The target was a DUF4325 domain-containing protein from Gammaproteobacteria.

Target sequence: MKVINVKDIVGTNAISMNSGIKLRKVILKEWRSGKVILDFSGIDVFASPFLNASIGALLKDKTIEELQNTLVFEGISDHGKRLLNLVIANAIKFFADGGDKTNTGLDQAQKDM

Starting minibinder sequence: SEREITEAELKEVFKDNLEDFRLALEAAAKLPKVKEYQPNPNAFDVWFLDKKGNLVTITFRLIDGEWRYFLRIEQ

Computed backbone of the complex, before any changes:
Amino acid sequence: MKVINVKDIVGTNAISMNSGIKLRKVILKEWRSGKVILDFSGIDVFASPFLNASIGALLKDKTIEELQNTLVFEGISDHGKRLLNLVIANAIKFFADGGDKTNTGLDQAQKDM
Amino acid sequence: SEREITEAELKEVFKDNLEDFRLALEAAAKLPKVKEYQPNPNAFDVWFLDKKGNLVTITFRLIDGEWRYFLRIEQ
């Protein structure tokens, strides 16, 4: 289990793609620790380039089941959790349409619905 | 509901967060040039909670070569 304090990595500026890439690298470094707890306490502003690069981009090489089993989001409002769910849903669709093969099984299940 | 706003209105929305505003504009200008995951290179969203706890969303859209700004406030 590993707790990542997001503010310590990116400051309060959860806006840029570069900040998102920085956070993603830390997440991937700790991926095998069982659970990775992302503590967003102290982050006042979010932007889509940040969330896409930090969280959405994980679905290029990982399944949604792997994200659900590994990531825990803390220190964020109910509105913030809805934003994260939207980013994840959009990433699932994006990588299903032309991304890497990591989500091939998920694509088939969605089409069978 | 979402409405279009001017740059002056956008600066007023961000008045207590002007550095975040500047960084958002800089990030918008760079999006078409970045190869990393960006599902819509012609738009991005910025989200924060206002003093009343409402979710404020600013959407930056690139329309006909120009960035336009749209505001939505949700309770």

The structures and binding changes described here are computational predictions, not experimental observations.

## Mutant 1: L31Y

L31Y enlarged Leu31, in the binder's second helix, which rested against target Pro49. The edit was predicted to be severely damaging, so the starting design remained the baseline, the best design so far. No reliable binding pose emerged, perhaps because tyrosine was too bulky for the space.

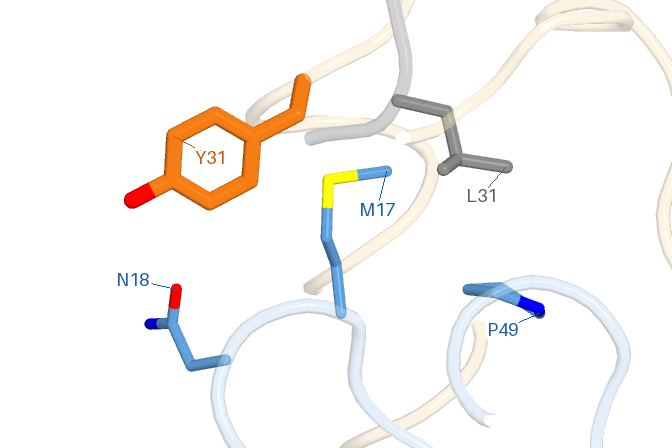
L31Y overlaid on the baseline pose near target Met17, Asn18 and Pro49, with the old side chain gray, the new one orange and target residues blue. In every panel, a dashed line is a polar contact in that particular model; only those that persist from model to model count as bonds in the text.

## Mutant 2: E74R

E74R reversed the charge of Glu74, on the binder's third strand, which only grazed target Arg82. This mutant ranked far worse than the baseline. It could not be placed with confidence, plausibly because a favorable pairing of charges had become a repulsion between arginines.

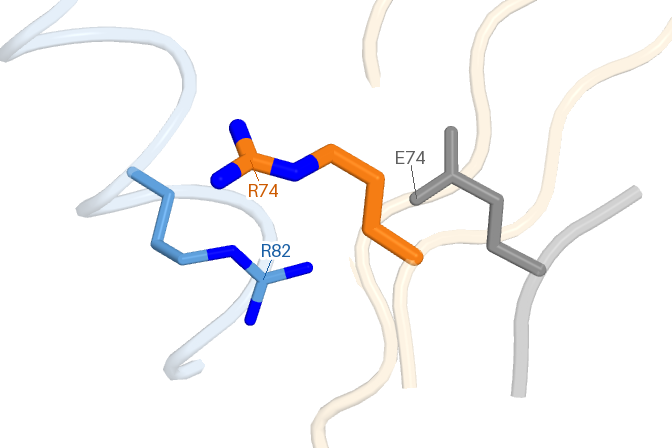
E74R overlaid on the baseline pose beside target Arg82.

## Mutant 3: W47M/L49K

W47M/L49K altered the binder's first strand. Trp47 shared a backbone hydrogen bond with target Phe46 and contacted target Phe46, Ala47, Ser48, Leu51 and Leu83, while binder Leu49 touched target His79. The pair was expected to hurt badly. The complex became uncertain, and either the missing ring or the added charge could have been responsible.

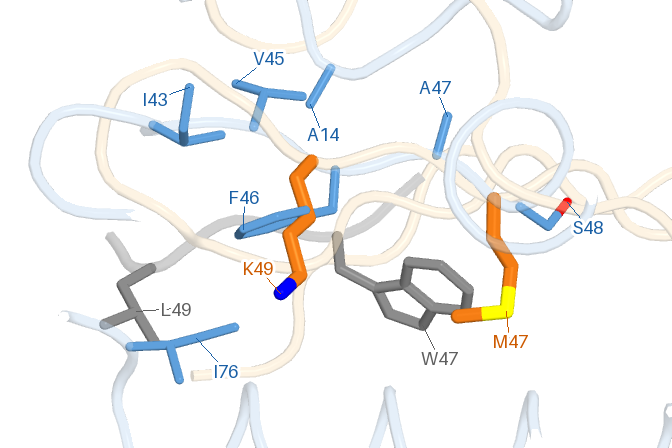
W47M/L49K overlaid on the baseline pose near target Val45, Phe46, Ala47 and Ser48.

## Mutant 4: L31M/Y37L

L31M/Y37L replaced binder Leu31, beside target Pro49, and the binder's loop residue Tyr37. The tyrosine lay against target Asn52, Gly56, Ala57, Ala91, Phe94 and Phe95 and hydrogen-bonded to the Ala91 backbone. Together, the edits were predicted to be very harmful.

Met31 made no lasting contact, Leu37 lost target Ala57 and the hydrogen bond, and binder Glu36 left target Met17 and Ile21. Leucine may have filled the tyrosine's site poorly, though neither edit was isolated.

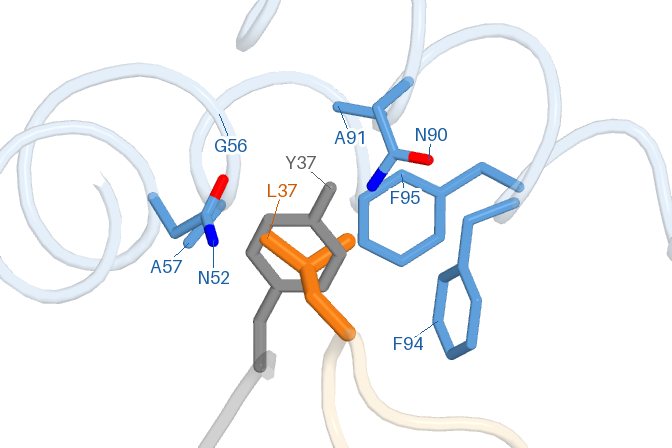
Y37L among target Asn52, Gly56, Ala57, Ala91, Phe94 and Phe95.

## Mutant 5: Y37M

Y37M put a flexible chain in place of the binder ring that met target Phe94 and Phe95. This single edit was predicted to be highly damaging. The binder shifted, Met37 merely brushed target Asn52, and binder Glu36 again left target Met17 and Ile21. The ring probably anchored the surrounding loop.

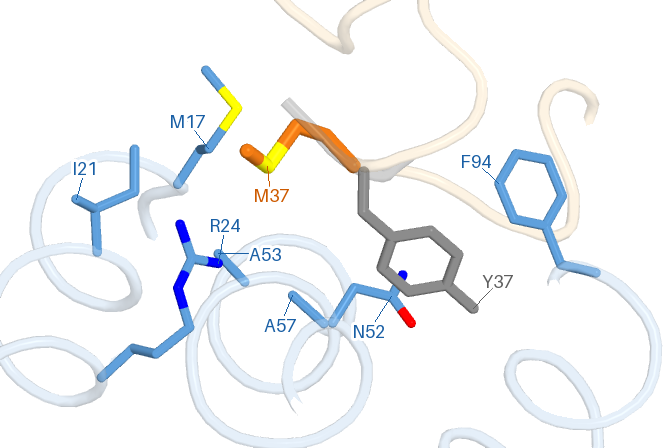
Y37M with target Met17, Ile21, Asn52 and Phe94.

## Mutant 6: L23E/V34A

L23E/V34A changed binder Leu23, a helix residue touching target Asn13, and binder Val34, a loop residue touching target Met17. The result ranked well below the baseline. No dependable pose was found. Both edits reduced nonpolar surface, a possible cause, but their effects could not be separated.

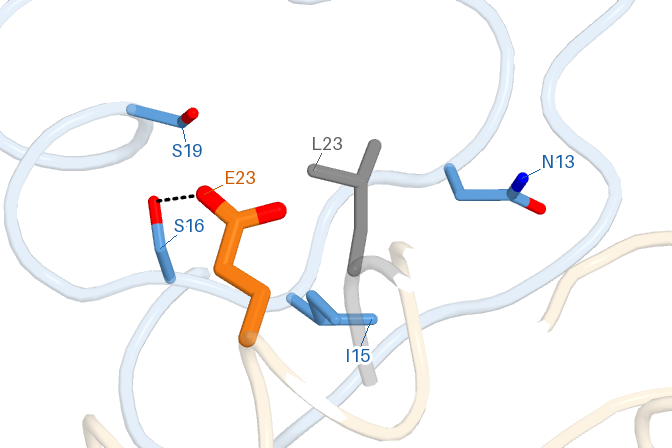
L23E near target Asn13, Ile15, Ser16 and Ser19.

## Mutant 7: D20Y

D20Y replaced Asp20, in the binder's second helix, which sat against target Ile15 and Val45. The edit was predicted to be advantageous and entered the baseline. Tyr20 kept both contacts and also reached target Thr12. An aromatic ring likely suited this largely nonpolar patch better than a carboxylate, which is costly to remove from water.

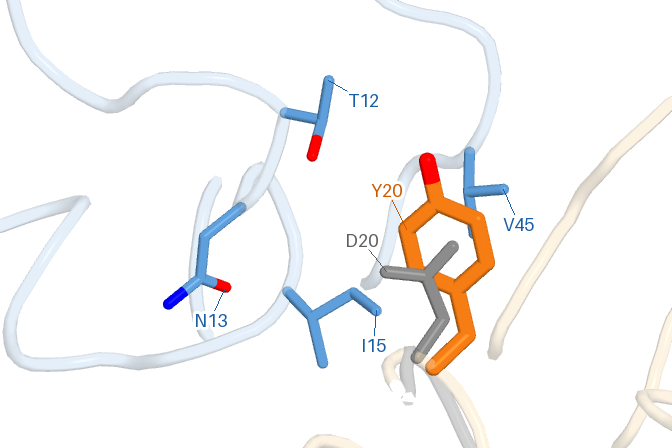
D20Y with target Thr12, Asn13, Ile15 and Val45.

## Mutant 8: W47M

W47M, now alone, removed the binder ring lying against target Phe46, Ala47, Ser48 and Leu83. It was expected to hurt substantially. The mutant had no trustworthy pose, suggesting that methionine could not replace tryptophan's broad surface with the neighboring residues unchanged.

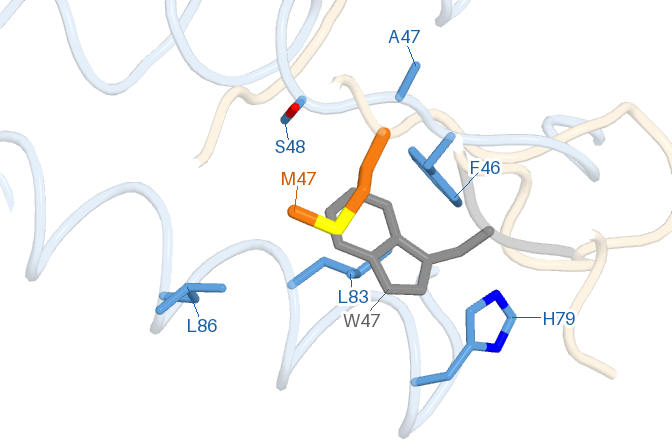
W47M overlaid on the baseline pose near target Phe46, Ala47, Ser48 and Leu83.

## Mutant 9: K30S/Y37F

K30S/Y37F shortened binder Lys30, a helix residue that skimmed target Asn18, and removed the hydroxyl from binder Tyr37, the hydrogen-bond partner of target Ala91. The pair was predicted to be tolerated, ranking about level with the baseline, and was not carried forward.

Ser30 had no persistent contact, while Phe37 kept all the tyrosine's packing without the hydrogen bond. The ring therefore seemed to matter more than the hydroxyl.

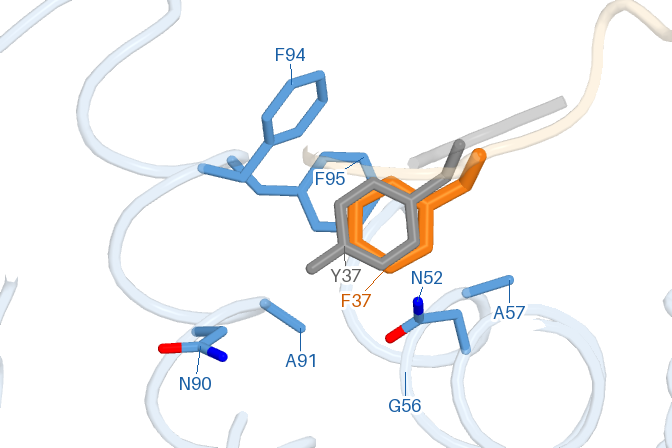
Y37F among target Asn52, Gly56, Ala57, Ala91, Phe94 and Phe95.

## Mutant 10: D45L/L55Q

D45L/L55Q edited the binder's first strand at Asp45, whose backbone hydrogen-bonded with target Ser48, and its second at Leu55, which touched target His79. The mutant ranked much worse. Its placement was unresolved, and since leucine can make the same backbone bonds as aspartate, the contacts did not reveal which edit was responsible.

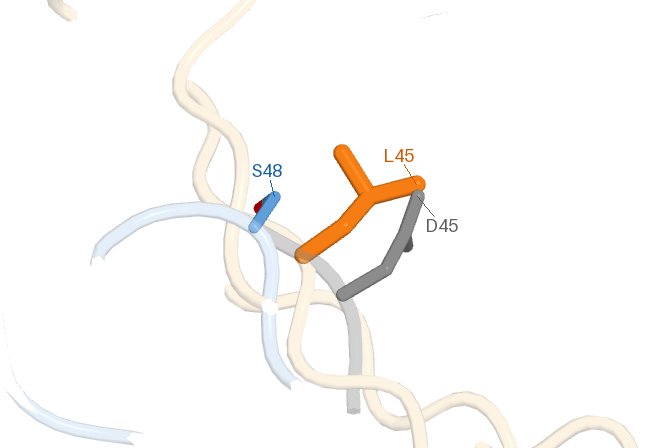
D45L overlaid on the baseline pose beside target Ser48.

## Mutant 11: Y37N/F48W

Y37N/F48W shrank binder Tyr37, beside target Phe94 and Phe95, and enlarged binder Phe48, which touched target Val45. The combination was predicted to be strongly harmful. No convincing complex formed. Losing the loop's ring may have sufficed, although tryptophan could also have crowded the strand.

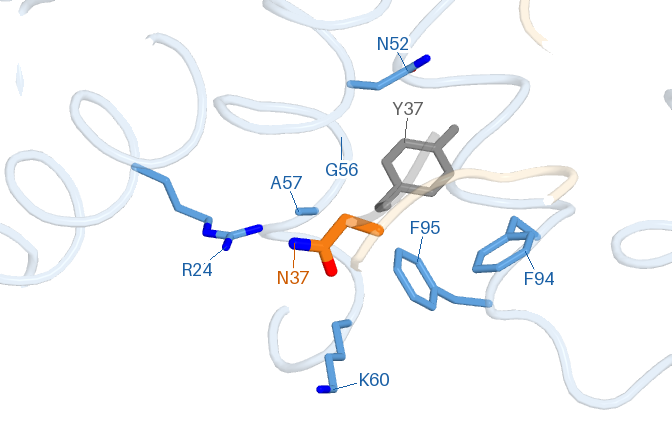
Y37N near target Asn52, Gly56, Ala57, Phe94 and Phe95.

## Mutant 12: W47M/F48A

W47M/F48A trimmed adjacent binder residues: Trp47, against target Phe46, Ala47, Ser48 and Leu83, and Phe48, against target Val45. This pair was predicted to be helpful, and both edits joined D20Y in the baseline.

The binder moved. Met47 kept the backbone bond to target Phe46 and lay against target Arg82 and Leu83, Ala48 still touched target Val45, and binder Leu55 gained target Arg82. Only F48A distinguished this design from mutant 8, so the effect of methionine depended on its neighbor. The small alanine may have let the strand settle where methionine fitted.

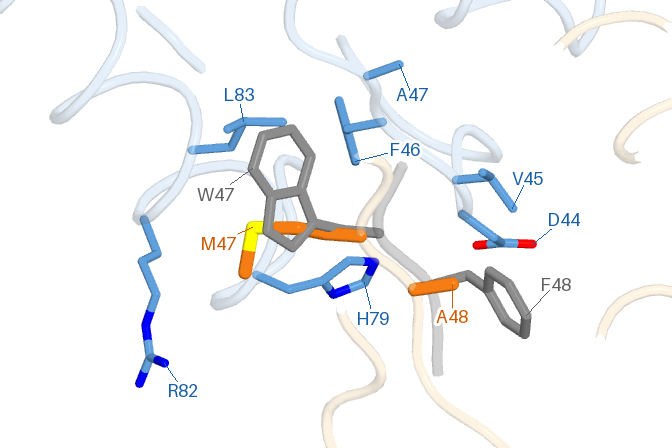
W47M/F48A with target Val45, Phe46, Arg82 and Leu83.

## Mutant 13: Q38L/A48H

Q38L/A48H changed binder Ala48, beside target Val45, and the binder's loop residue Gln38. The glutamine contacted target Met17, Pro49 and Asn52, hydrogen-bonding to Asn52 and the Pro49 backbone. These edits were expected to hurt greatly.

Leu38 held no stable contact, although His48 still met target Val45 and binder Val46 gained target Ala47. Leucine's inability to replace the amide's hydrogen bonds was a likely cause, but the larger histidine may have contributed.

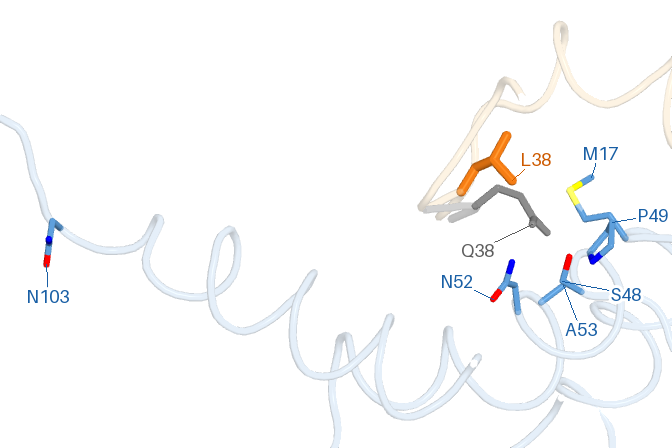
Q38L near target Met17, Pro49 and Asn52.

## Mutant 14: Y20F/M47W

Y20F/M47W removed the hydroxyl from binder Tyr20, beside target Thr12, Ile15 and Val45, and restored tryptophan at binder Met47, beside target Arg82 and Leu83. Compared with the baseline, it ranked far worse.

Phe20 kept the same partners, and Trp47 spread across target Phe46, Ala47, Ser48, Leu51, Leu83 and Val87. However, the pose changed, separating binder Ala48 from target Val45 and binder Leu55 from target Arg82. Tryptophan may have gained contacts at its neighbors' expense, though a cost from Y20F could not be excluded.

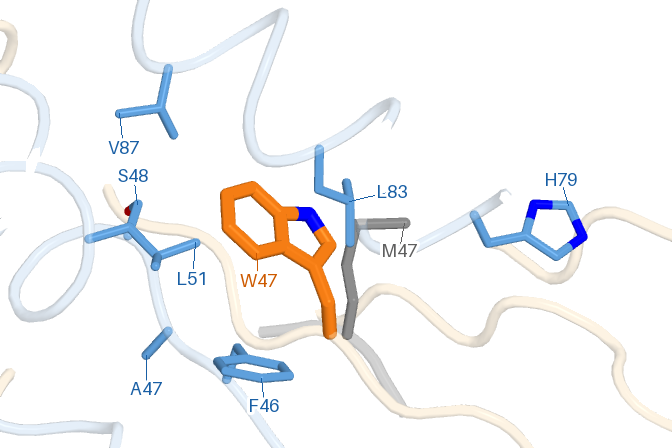
M47W with target Phe46, Leu51, Leu83 and Val87.

## Mutant 15: Y37M/P41I

Y37M/P41I replaced two binder loop residues: Tyr37, still seated by target Phe94 and Phe95, and Pro41, which had no regular target partner. The pair was predicted to be very damaging. Its pose was uncertain, consistent with a need for the ring, while the effect of losing proline remained unknown.

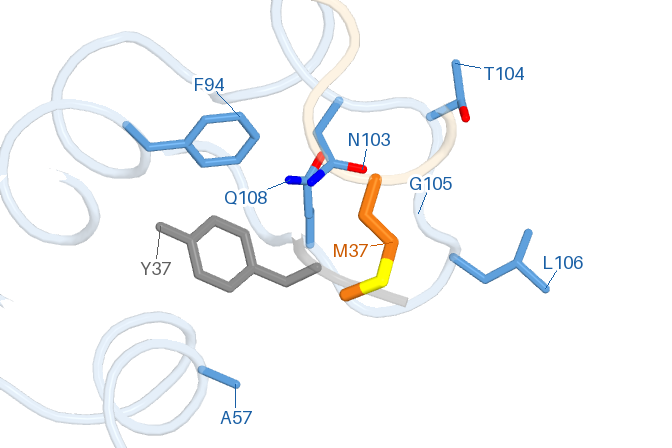
Y37M overlaid on the baseline pose near target Ala57, Phe94 and Asn103.

## Mutant 16: Y37R

Y37R introduced a positive charge where binder Tyr37 met target Asn52, Gly56, Ala57, Ala91, Phe94 and Phe95. Arginine was expected to hurt severely. No reliable arrangement emerged, probably because a flexible, charged side chain matched this mostly nonpolar site poorly.

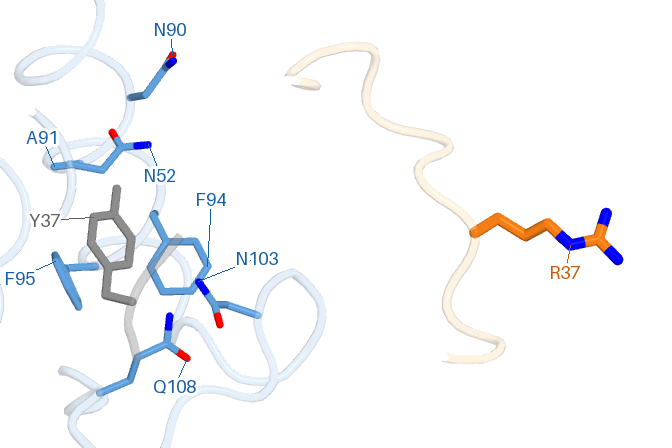
Y37R overlaid on the baseline pose near target Asn52, Ala91, Phe94 and Phe95.

## Mutant 17: P39E

P39E replaced binder Pro39, a loop residue resting on target Asn52. The edit was predicted to be highly harmful. The binder could not be positioned confidently. Proline restricts the backbone, so it may have held the loop in a suitable shape, though the new charge could also have interfered.

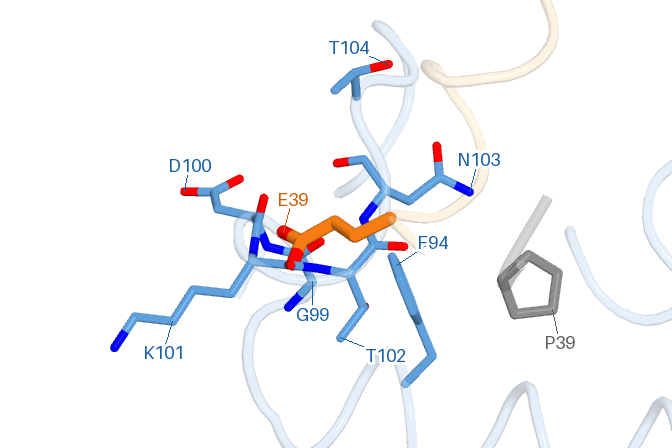
P39E overlaid on the baseline pose near target Phe94, Asp100 and Lys101.

## Mutant 18: Q38P

Q38P removed the amide of binder Gln38, which hydrogen-bonded to target Asn52 and the backbone of target Pro49. The mutant ranked much worse than the baseline.

In an altered pose, Pro38 scarcely reached target Asn52. Binder Pro39 gained target Phe94, but binder Glu36 lost target Ile21 and its salt bridge to target Arg24. Missing hydrogen bonds were again a likely cause, perhaps compounded by a distorted loop.

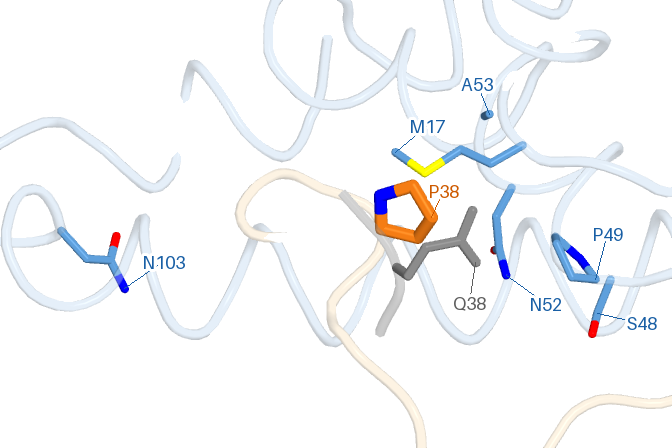
Q38P near target Met17, Pro49 and Asn52.

## What the predictions favored

The best design was mutant 12, carrying D20Y/W47M/F48A. It ranked far better than the start and had a confidently predicted interface.

Final sequence: SEREITEAELKEVFKDNLEYFRLALEAAAKLPKVKEYQPNPNAFDVMALDKKGNLVTITFRLIDGEWRYFLRIEQ

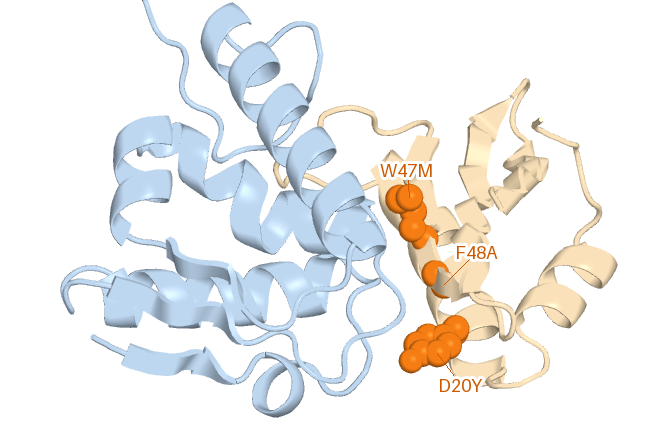
The final complex, with the target pale blue, the binder pale orange and the D20Y/W47M/F48A side chains as orange spheres.

In the binder's loop, the predictions favored an aromatic ring at position 37, against target Phe94 and Phe95, with either tyrosine or phenylalanine accepted. Beside it they favored the hydrogen-bonding amide of Gln38 and the rigid Pro39, both meeting target Asn52. In the helix, they preferred tyrosine to aspartate at binder position 20, facing target Ile15 and Val45, and leucine to tyrosine at binder position 31.

The binder's first strand paired with the backbone of target Phe46 and Ser48 and ranked best with flexible, nonpolar Met47 next to small Ala48, a combination to treat as a unit. Binder Leu49 and Leu55 covered target His79, while binder Glu36 and Glu74 formed salt bridges with target Arg24 and Arg82, respectively.

The changes to avoid, according to the predictions, were a nonaromatic residue at binder position 37, loss of the loop's Gln38 or Pro39, a positive charge facing target Arg82, and methionine at binder position 47 while bulky Phe48 remained beside it.